The Hpt domain protein, a bacterial target, poses a mixed chemical problem: its helices present a largely nonpolar patch with acidic side chains along one edge and basic ones along another. A binder has to cover that patch while accommodating the charges around it.

Target sequence: MESLEGQEAGNVARPARLEELEAQFDRDMAKELVSAYLEDTADVMEKMQESIFNRDGKSLKSHAHMLKGASRIVVAQELEGLCKEMEEYSLGANWLKAEALFEKLNRAFQELVEYLRQYLK

Starting minibinder, 71 residues: QSPAEAALAILEKAIEDAKDEEEESEEHRPSYRFLFRIFLRQYRRIKKSGDPELEEKFKEALALFRRLLYQ

This is the structural model for those sequences.
Amino acid sequence: MESLEGQEAGNVARPARLEELEAQFDRDMAKELVSAYLEDTADVMEKMQESIFNRDGKSLKSHAHMLKGASRIVVAQELEGLCKEMEEYSLGANWLKAEALFEKLNRAFQELVEYLRQYLK
Amino acid sequence: QSPAEAALAILEKAIEDAKDEEEESEEHRPSYRFLFRIFLRQYRRIKKSGDPELEEKFKEALALFRRLLYQ
């Protein structure tokens, strides 16, 4: 299949590289991984937001760390990077930056979820 | 190669990767725990399929992976 990387306007906005997931795990396993991702991360945005509101750095780190790991598996590189950045802010207790980053992270997560749902149809 | 044999090969590679990344295991542990849950689902399907040789290989691999992840 010819690559669409050079032809997609805004291809940096592709939430996950699912062709790489399928190459690594085959199609049936890739579908299972995506389904598990959606199930396991269903409440993570709410939990992160609660952690930031409560200034709970340990909980924030834990949620970001989990989401980072799952996002790496489904090849969601932007979200993985945002989660790593959130982990850093949780360690430094940088709550203003954590709040600002959360808005960006939540938008990226919602875009990823929609993309993954379309993949499963 | 059957889908179940492909899944076993992927699990065996994940085990080797987890061994090789021992010093960085906390960084990658959430990813490996996520994978472990998926391989547990695959094992349950293999048990229902009635292939005892593949079932035993998969069970042994899962036991090793669990030990790496939860020690």

Every structure and outcome here is computed, and nothing comes from a binding measurement.

The starting binder docks mainly through helix 2. Its F34, L35, I38 and F39, with I10 from helix 1, cover target residues including F25, M29, L33, A36 and I73. Binder R37, R41 and R45 pair with target D40, E39 and E32 respectively, while binder E27 pairs with target K68 and R72. Each variant is made from the best design so far, which I call the parent.

## Variant 1: E26D and S31N

After E26D and S31N, the binder is predicted to lose affinity relative to the parent. Binder E26 has no consistent partner, but S31 hydrogen-bonds to the backbone of target G69 and rests against I73. The variant cannot be placed reliably, so its contacts are unknown. Asparagine may be too large for such a close approach, though this pair alone cannot assign blame.

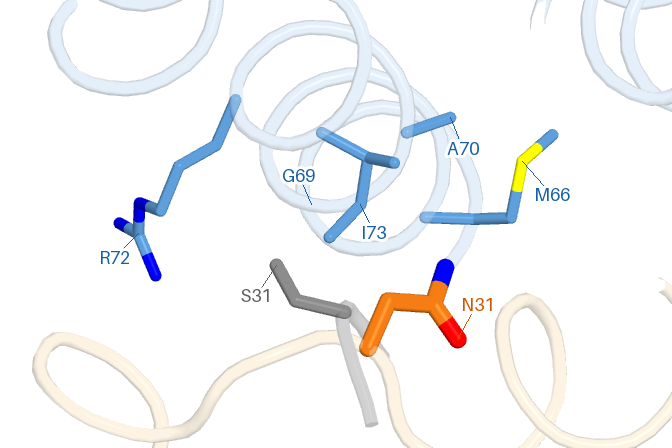
S31N near target G69, A70 and I73, with the old side chain gray, the new one orange and target residues blue. Dashes in these pictures mark polar contacts in a single prediction; the text goes by what most predictions agree on, which may be fewer bonds.

## Variant 2: E26L and S31D

Where E26L and S31D are made, predicted affinity slips. No dependable binding geometry emerges. Aspartate would put a charge where serine meets the target's G69 backbone and nonpolar I73, plausibly shedding water without gaining a partner. The leucine could also contribute.

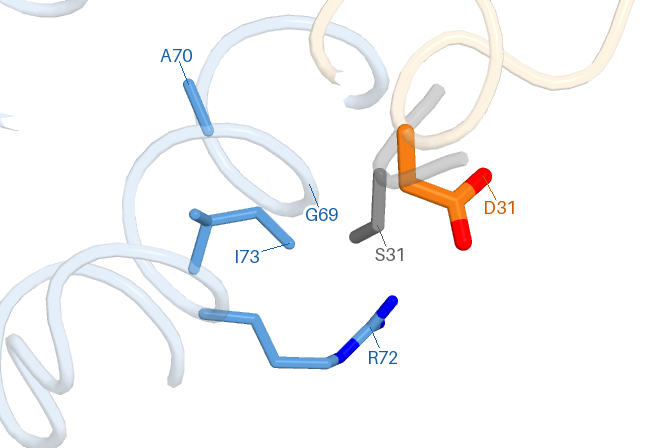
S31D with target G69, A70, R72 and I73.

## Variant 3: P30N

With P30N alone, modelled binding deteriorates. Binder P30 lies against target H65, and the asparagine variant has no trustworthy docked structure. My inference is that this spot prefers a compact nonpolar side chain to an amide that needs hydrogen-bond partners.

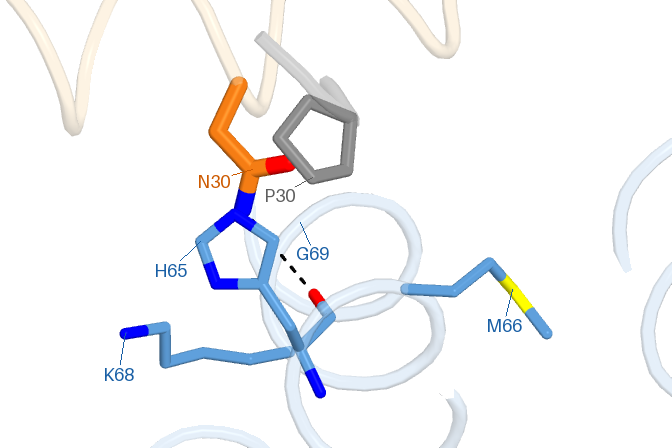
P30N with target H65, M66, K68 and G69.

## Variant 4: I10L and R37K

The prediction for I10L with R37K is impaired binding. In the parent, I10 touches target F25 and R37 forms a salt bridge with target D40. Both swaps look conservative, but leucine branches differently and lysine lacks arginine's broad hydrogen-bonding head. Without a reliable complex, I cannot say which matters.

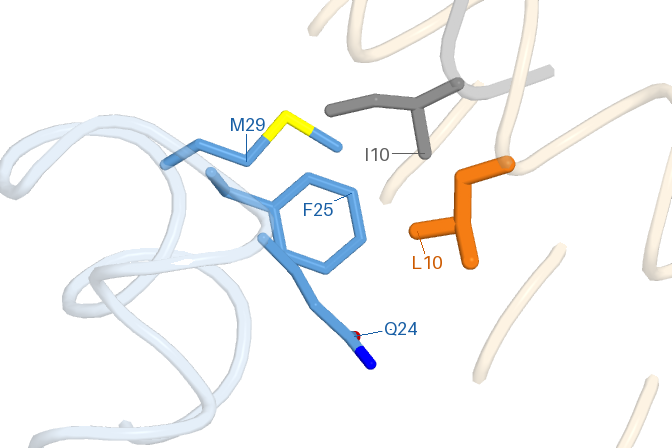
I10L with target Q24, F25 and M29.

## Variant 5: E26D

For E26D by itself, the computed effect on binding is about nil, and the parent stays. Glutamate makes no lasting contact here, and aspartate only grazes target H65. This is a useful control for variant 1, since it points to S31N as the likely source of that loss.

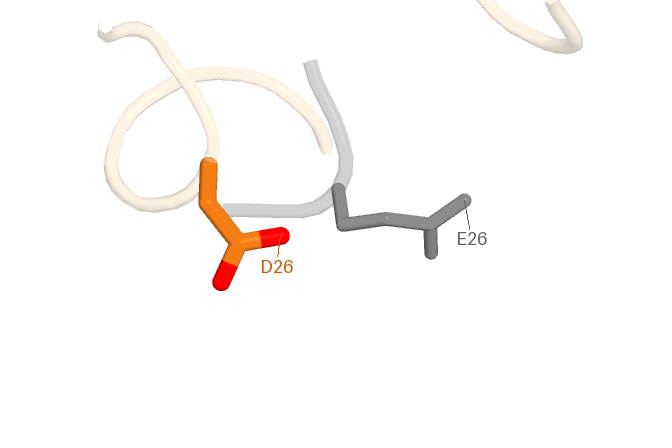
E26D, with no target residue near enough to be drawn.

## Variant 6: P30K, S31H and Q42L

Carrying P30K, S31H and Q42L, the binder is expected to bind worse than the parent. Its placement is uncertain. The first two swaps enlarge side chains that lie against target H65 and G69, so crowding is plausible. The third alters the residue touching target M29, and its share cannot be separated out.

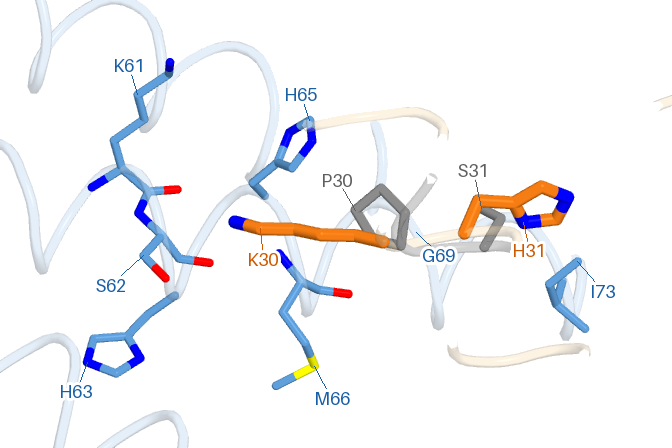
S31H and P30K laid onto the parent's pose, near target H65, M66, G69 and I73.

## Variant 7: F34W and R41V

After F34W and R41V, the binder shows a predicted loss of affinity. Binder F34 sits centrally among target L33, A36, Y37, A70 and I73, while binder R41 pairs with target E39. Valine cannot keep that salt bridge, and tryptophan changes the central ring's shape and polarity. No convincing complex is available to distinguish these effects.

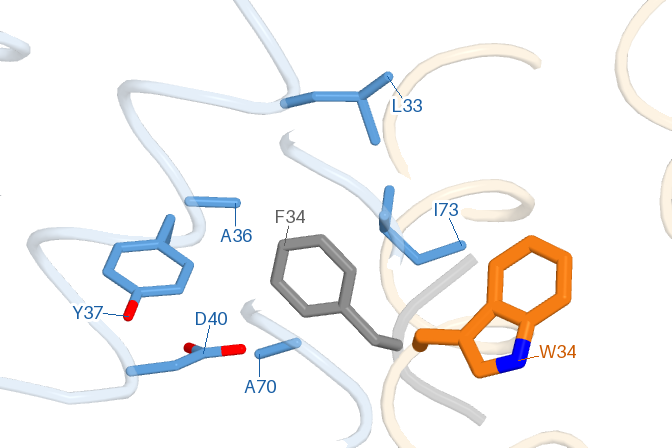
F34W laid onto the parent's pose, among target L33, A36, Y37, D40, A70 and I73.

## Variant 8: F34W

Where only F34W is made, modelled affinity also slips. The binder's arginine is retained, so the ring swap is enough to hurt this parent. Again the docking is unresolved. An indole is larger than a phenyl ring and has an NH to satisfy, and this particular parent may not position it well.

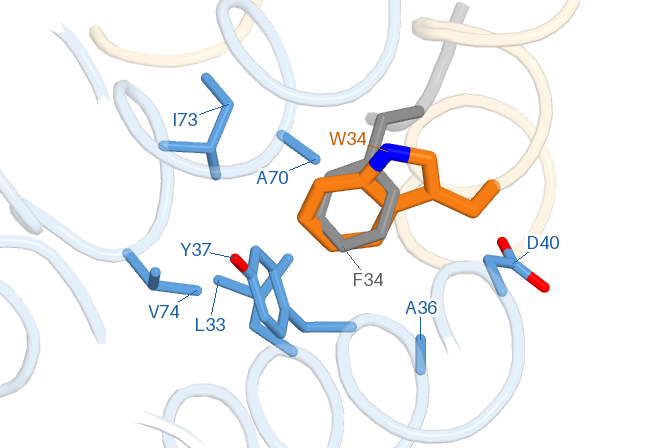
F34W with target L33, A36, Y37, D40, A70, I73 and V74.

## Variant 9: F34Y and Q42G

With F34Y and Q42G, predicted binding deteriorates, and no clear docking arrangement results. Tyrosine brings a hydroxyl into mostly nonpolar surroundings. Glycine removes the side chain that meets target M29 and tends to destabilize helices. Either could account for the loss.

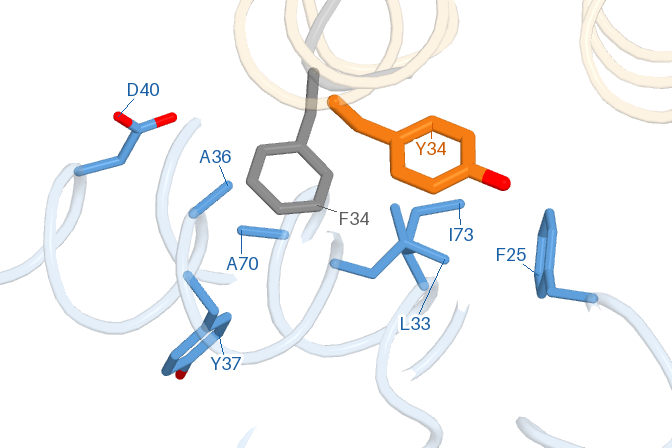
F34Y laid onto the parent's pose, near target L33, Y37, D40 and I73.

## Variant 10: P30Y, S31W and I38V

For P30Y, S31W and I38V together, the calculation gives impaired binding. Large aromatics replace small residues facing target H65 and G69, while valine shortens the side chain covering target M29, L33 and A36. That suggests too much bulk in one place and perhaps too little in another, although the structure is too uncertain to check.

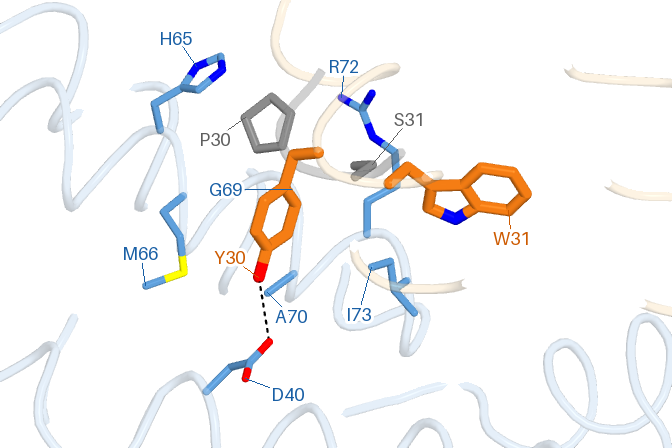
S31W and P30Y near target H65, M66, G69, R72 and I73.

## Variant 11: A6K, E27D and P30A

The combination of A6K, E27D and P30A has a favorable predicted effect on binding, and it becomes the parent. On helix 1, A6 only brushes target D26, whereas K6 reaches a salt bridge with target D28. The shorter binder D27 keeps the bridge to target K68, loses the one to R72 and comes near the like-charged E87. Binder A30 preserves proline's contact with target H65.

The added charge pair may help, as may a small residue that suits a helix better than proline does. No variant isolates these swaps, so the credit belongs to the set.

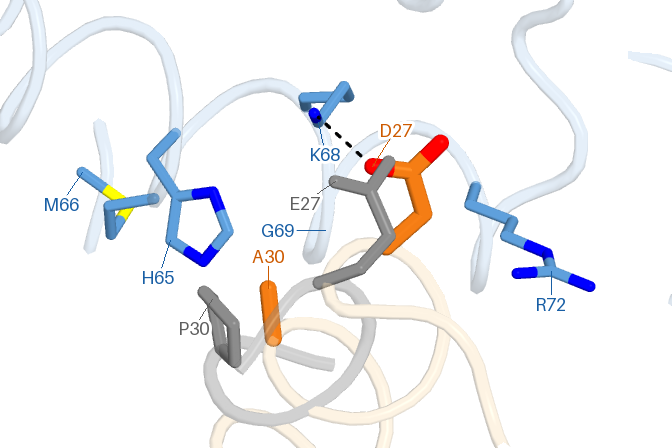
E27D and P30A with target H65, M66, K68, G69 and R72.

## Variant 12: R37Y and R45Y

Carrying R37Y and R45Y, the binder is predicted to bind far worse than the parent. These arginines form salt bridges with target D40 and E32, which neutral tyrosines cannot reproduce, and the variant finds no reliable placement. Lost charge complementarity along the acidic edge is a reasonable explanation, though the bulky rings may also interfere.

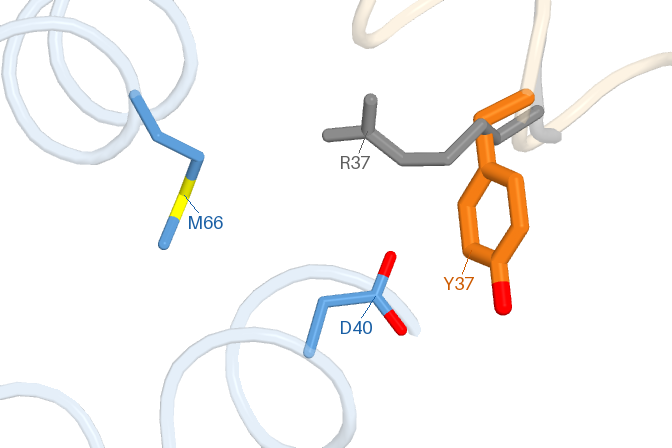
R37Y with target D40 and M66.

## Variant 13: E26D

After E26D on the current parent, predicted affinity is roughly level, so the swap is not kept. In this background, binder E26 rests on target H65 and hydrogen-bonds to it. Aspartate does both too, and its proximity to the negative target E87 carries no evident net cost.

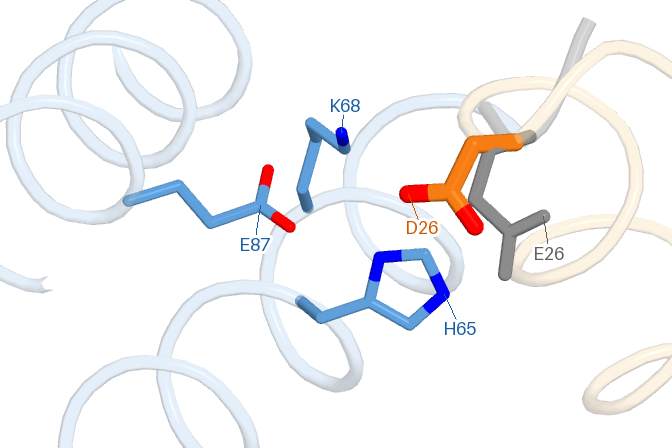
E26D with target H65, K68 and E87.

## Variant 14: H28E and R41M

Where H28E and R41M are made, computed affinity falls. In the parent, H28 hydrogen-bonds to target R72, and binder R41 bridges to target E39 and D40. Glutamate could in principle pair with that target arginine, but there is no dependable structure to show it. Methionine gives up the salt bridges, and both swaps make the binder more negative, which may suit the acidic edge poorly.

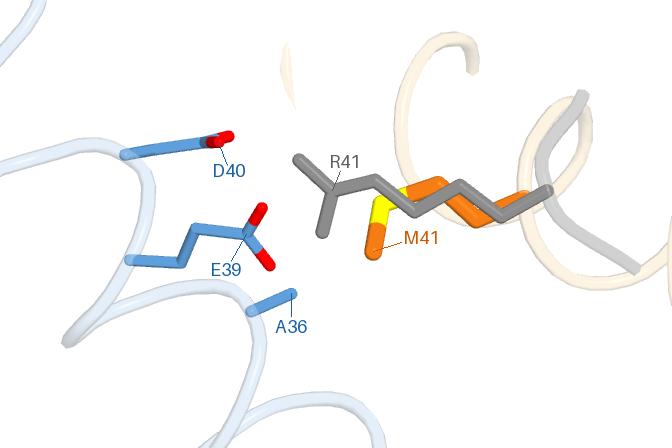
R41M with target A36, E39 and D40.

## Variant 15: P3I

With P3I, modelled binding is essentially unchanged, and the parent stands. Binder P3 has no regular contact, while isoleucine reaches target D28. A nonpolar group against a peripheral charged residue probably offers little, so an extra contact need not mean a better design.

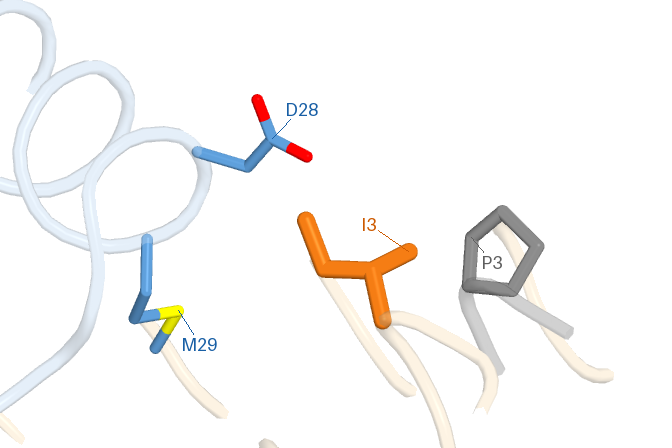
P3I with target D28 and M29.

## Variant 16: E26T

The prediction for E26T is practically unaltered binding. Threonine loses glutamate's hydrogen bond to target H65 and only skims that residue. The bond therefore seems to contribute little, perhaps because water competes for it. The parent keeps E26.

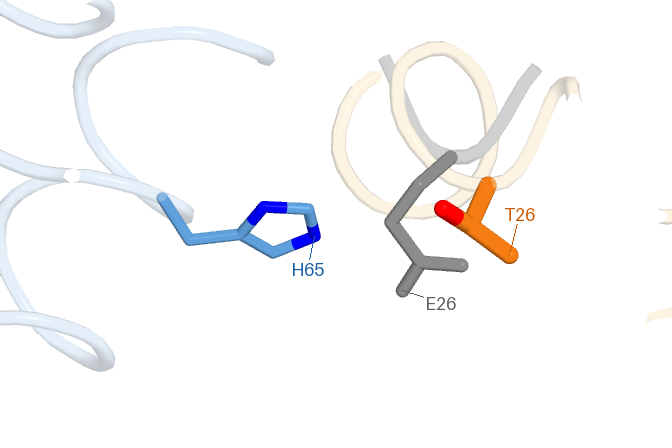
E26T with target H65.

## Variant 17: A7S and F34W

Together, A7S and F34W have a strongly favorable predicted effect on binding, and both pass into the new parent. Binder position 7 makes no persistent target contact before or after. W34 keeps the phenylalanine's packing against target A36, Y37, A70 and I73, adds L33, and hydrogen-bonds to D40, which the phenyl ring merely touches. Meanwhile binder R37 loses its bridge to target D40, and binder Q42 gains contact with target E32.

An indole can cover nonpolar surface while donating a hydrogen bond to a carboxylate, which seems well matched to this pocket. Yet the same swap hurts in variant 8. The swaps inherited from variant 11 may let the ring settle differently, or A7S may act indirectly, and the contacts do not settle which.

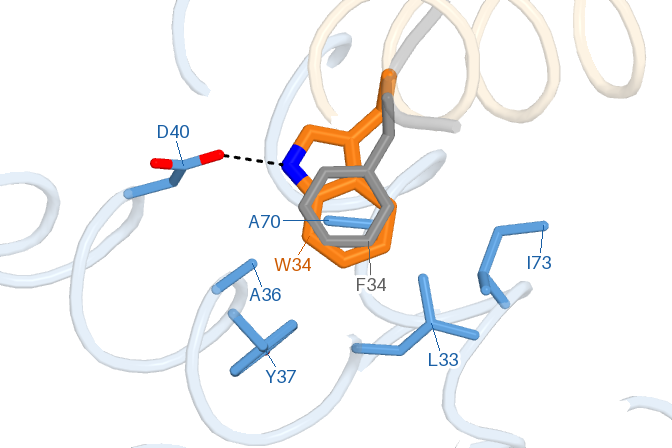
F34W with target L33, A36, Y37, D40, A70 and I73.

## Variant 18: S31A

Carrying S31A, the binder is expected to bind better than the parent, and the swap is kept. Alanine gives up the hydrogen bond to the target's G69 backbone but still fits against G69 and I73. It also meets target R72, from which binder H28 largely withdraws.

A partly buried hydroxyl has to repay the cost of leaving water, and serine's bond may not do so. Alanine avoids that cost and favors a helix. A preference for something small and nonpolar also fits the losses in variants with asparagine, aspartate, histidine or tryptophan here.

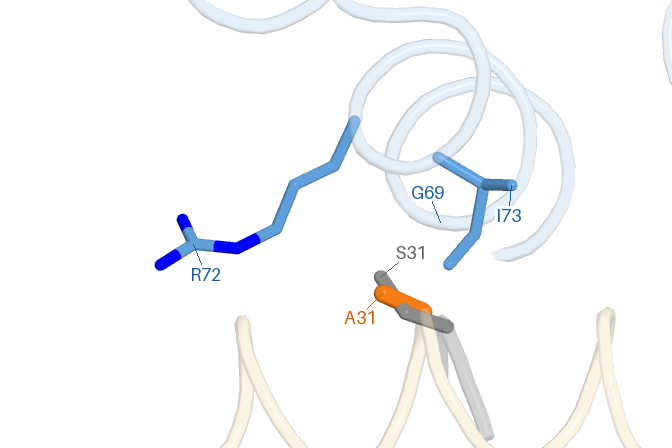
S31A with target G69, R72 and I73.

## Variant 19: H28L and L35Y

After H28L and L35Y, the binder shows a large predicted loss of affinity, and neither swap is kept. Binder H28 now has only a glancing contact with target R72, whereas binder L35 nestles among target F25, L33 and I73. I suspect the larger, more polar tyrosine disrupts that cluster, but the swaps come together and the variant cannot be docked with confidence.

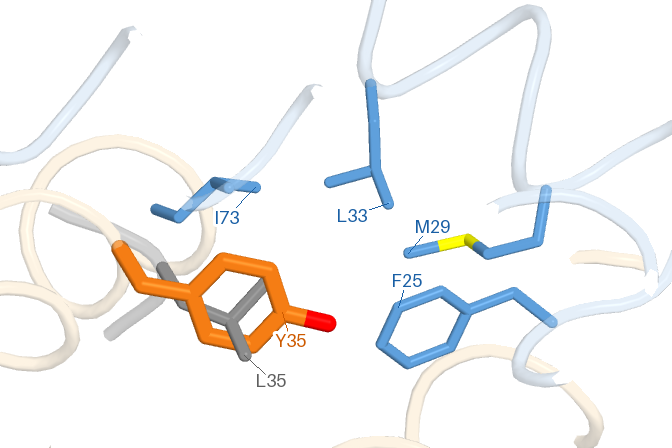
L35Y with target F25, M29, L33 and I73.

## What this target wants

The best design is variant 18, which carries A6K, A7S, E27D, P30A, S31A and F34W. It is predicted to bind far better than the start, and its interface is modelled with confidence.

Final sequence: QSPAEKSLAILEKAIEDAKDEEEESEDHRAAYRWLFRIFLRQYRRIKKSGDPELEEKFKEALALFRRLLYQ

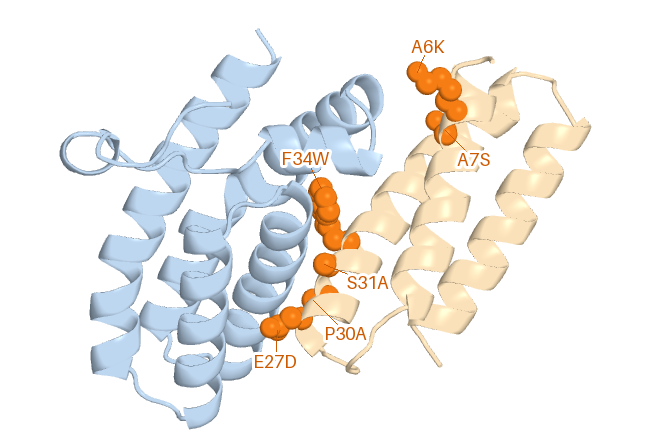
The final complex, with the target pale blue, the binder pale orange and side chains that differ from the start as orange spheres.

The predictions favor a nonpolar center built from binder W34, L35 and I38, with I10 and F39 covering the target's F25 and M29 region. Tryptophan at 34 combines packing with a hydrogen bond to target D40, but it is favored only in the later background, alongside A7S. At binder positions 30 and 31, close against the target helix bearing H65 and G69, they favor small nonpolar side chains.

Around that center, the favored design matches charges. Binder K6 pairs with target D26 and D28, binder R41 with target D40, and binder R45 with target E32, which also accepts a hydrogen bond from binder Q42. On the basic edge, binder D27 pairs with target K68 and K84. Binder positions 3 and 26 appear tolerant of the single swaps tried.

The predictions argue against bulky or charged residues at 30 and 31, tyrosine in the nonpolar center, and neutral replacements for the arginines facing the acidic edge. Most of those warnings come from combined swaps, so they are less certain for any one position.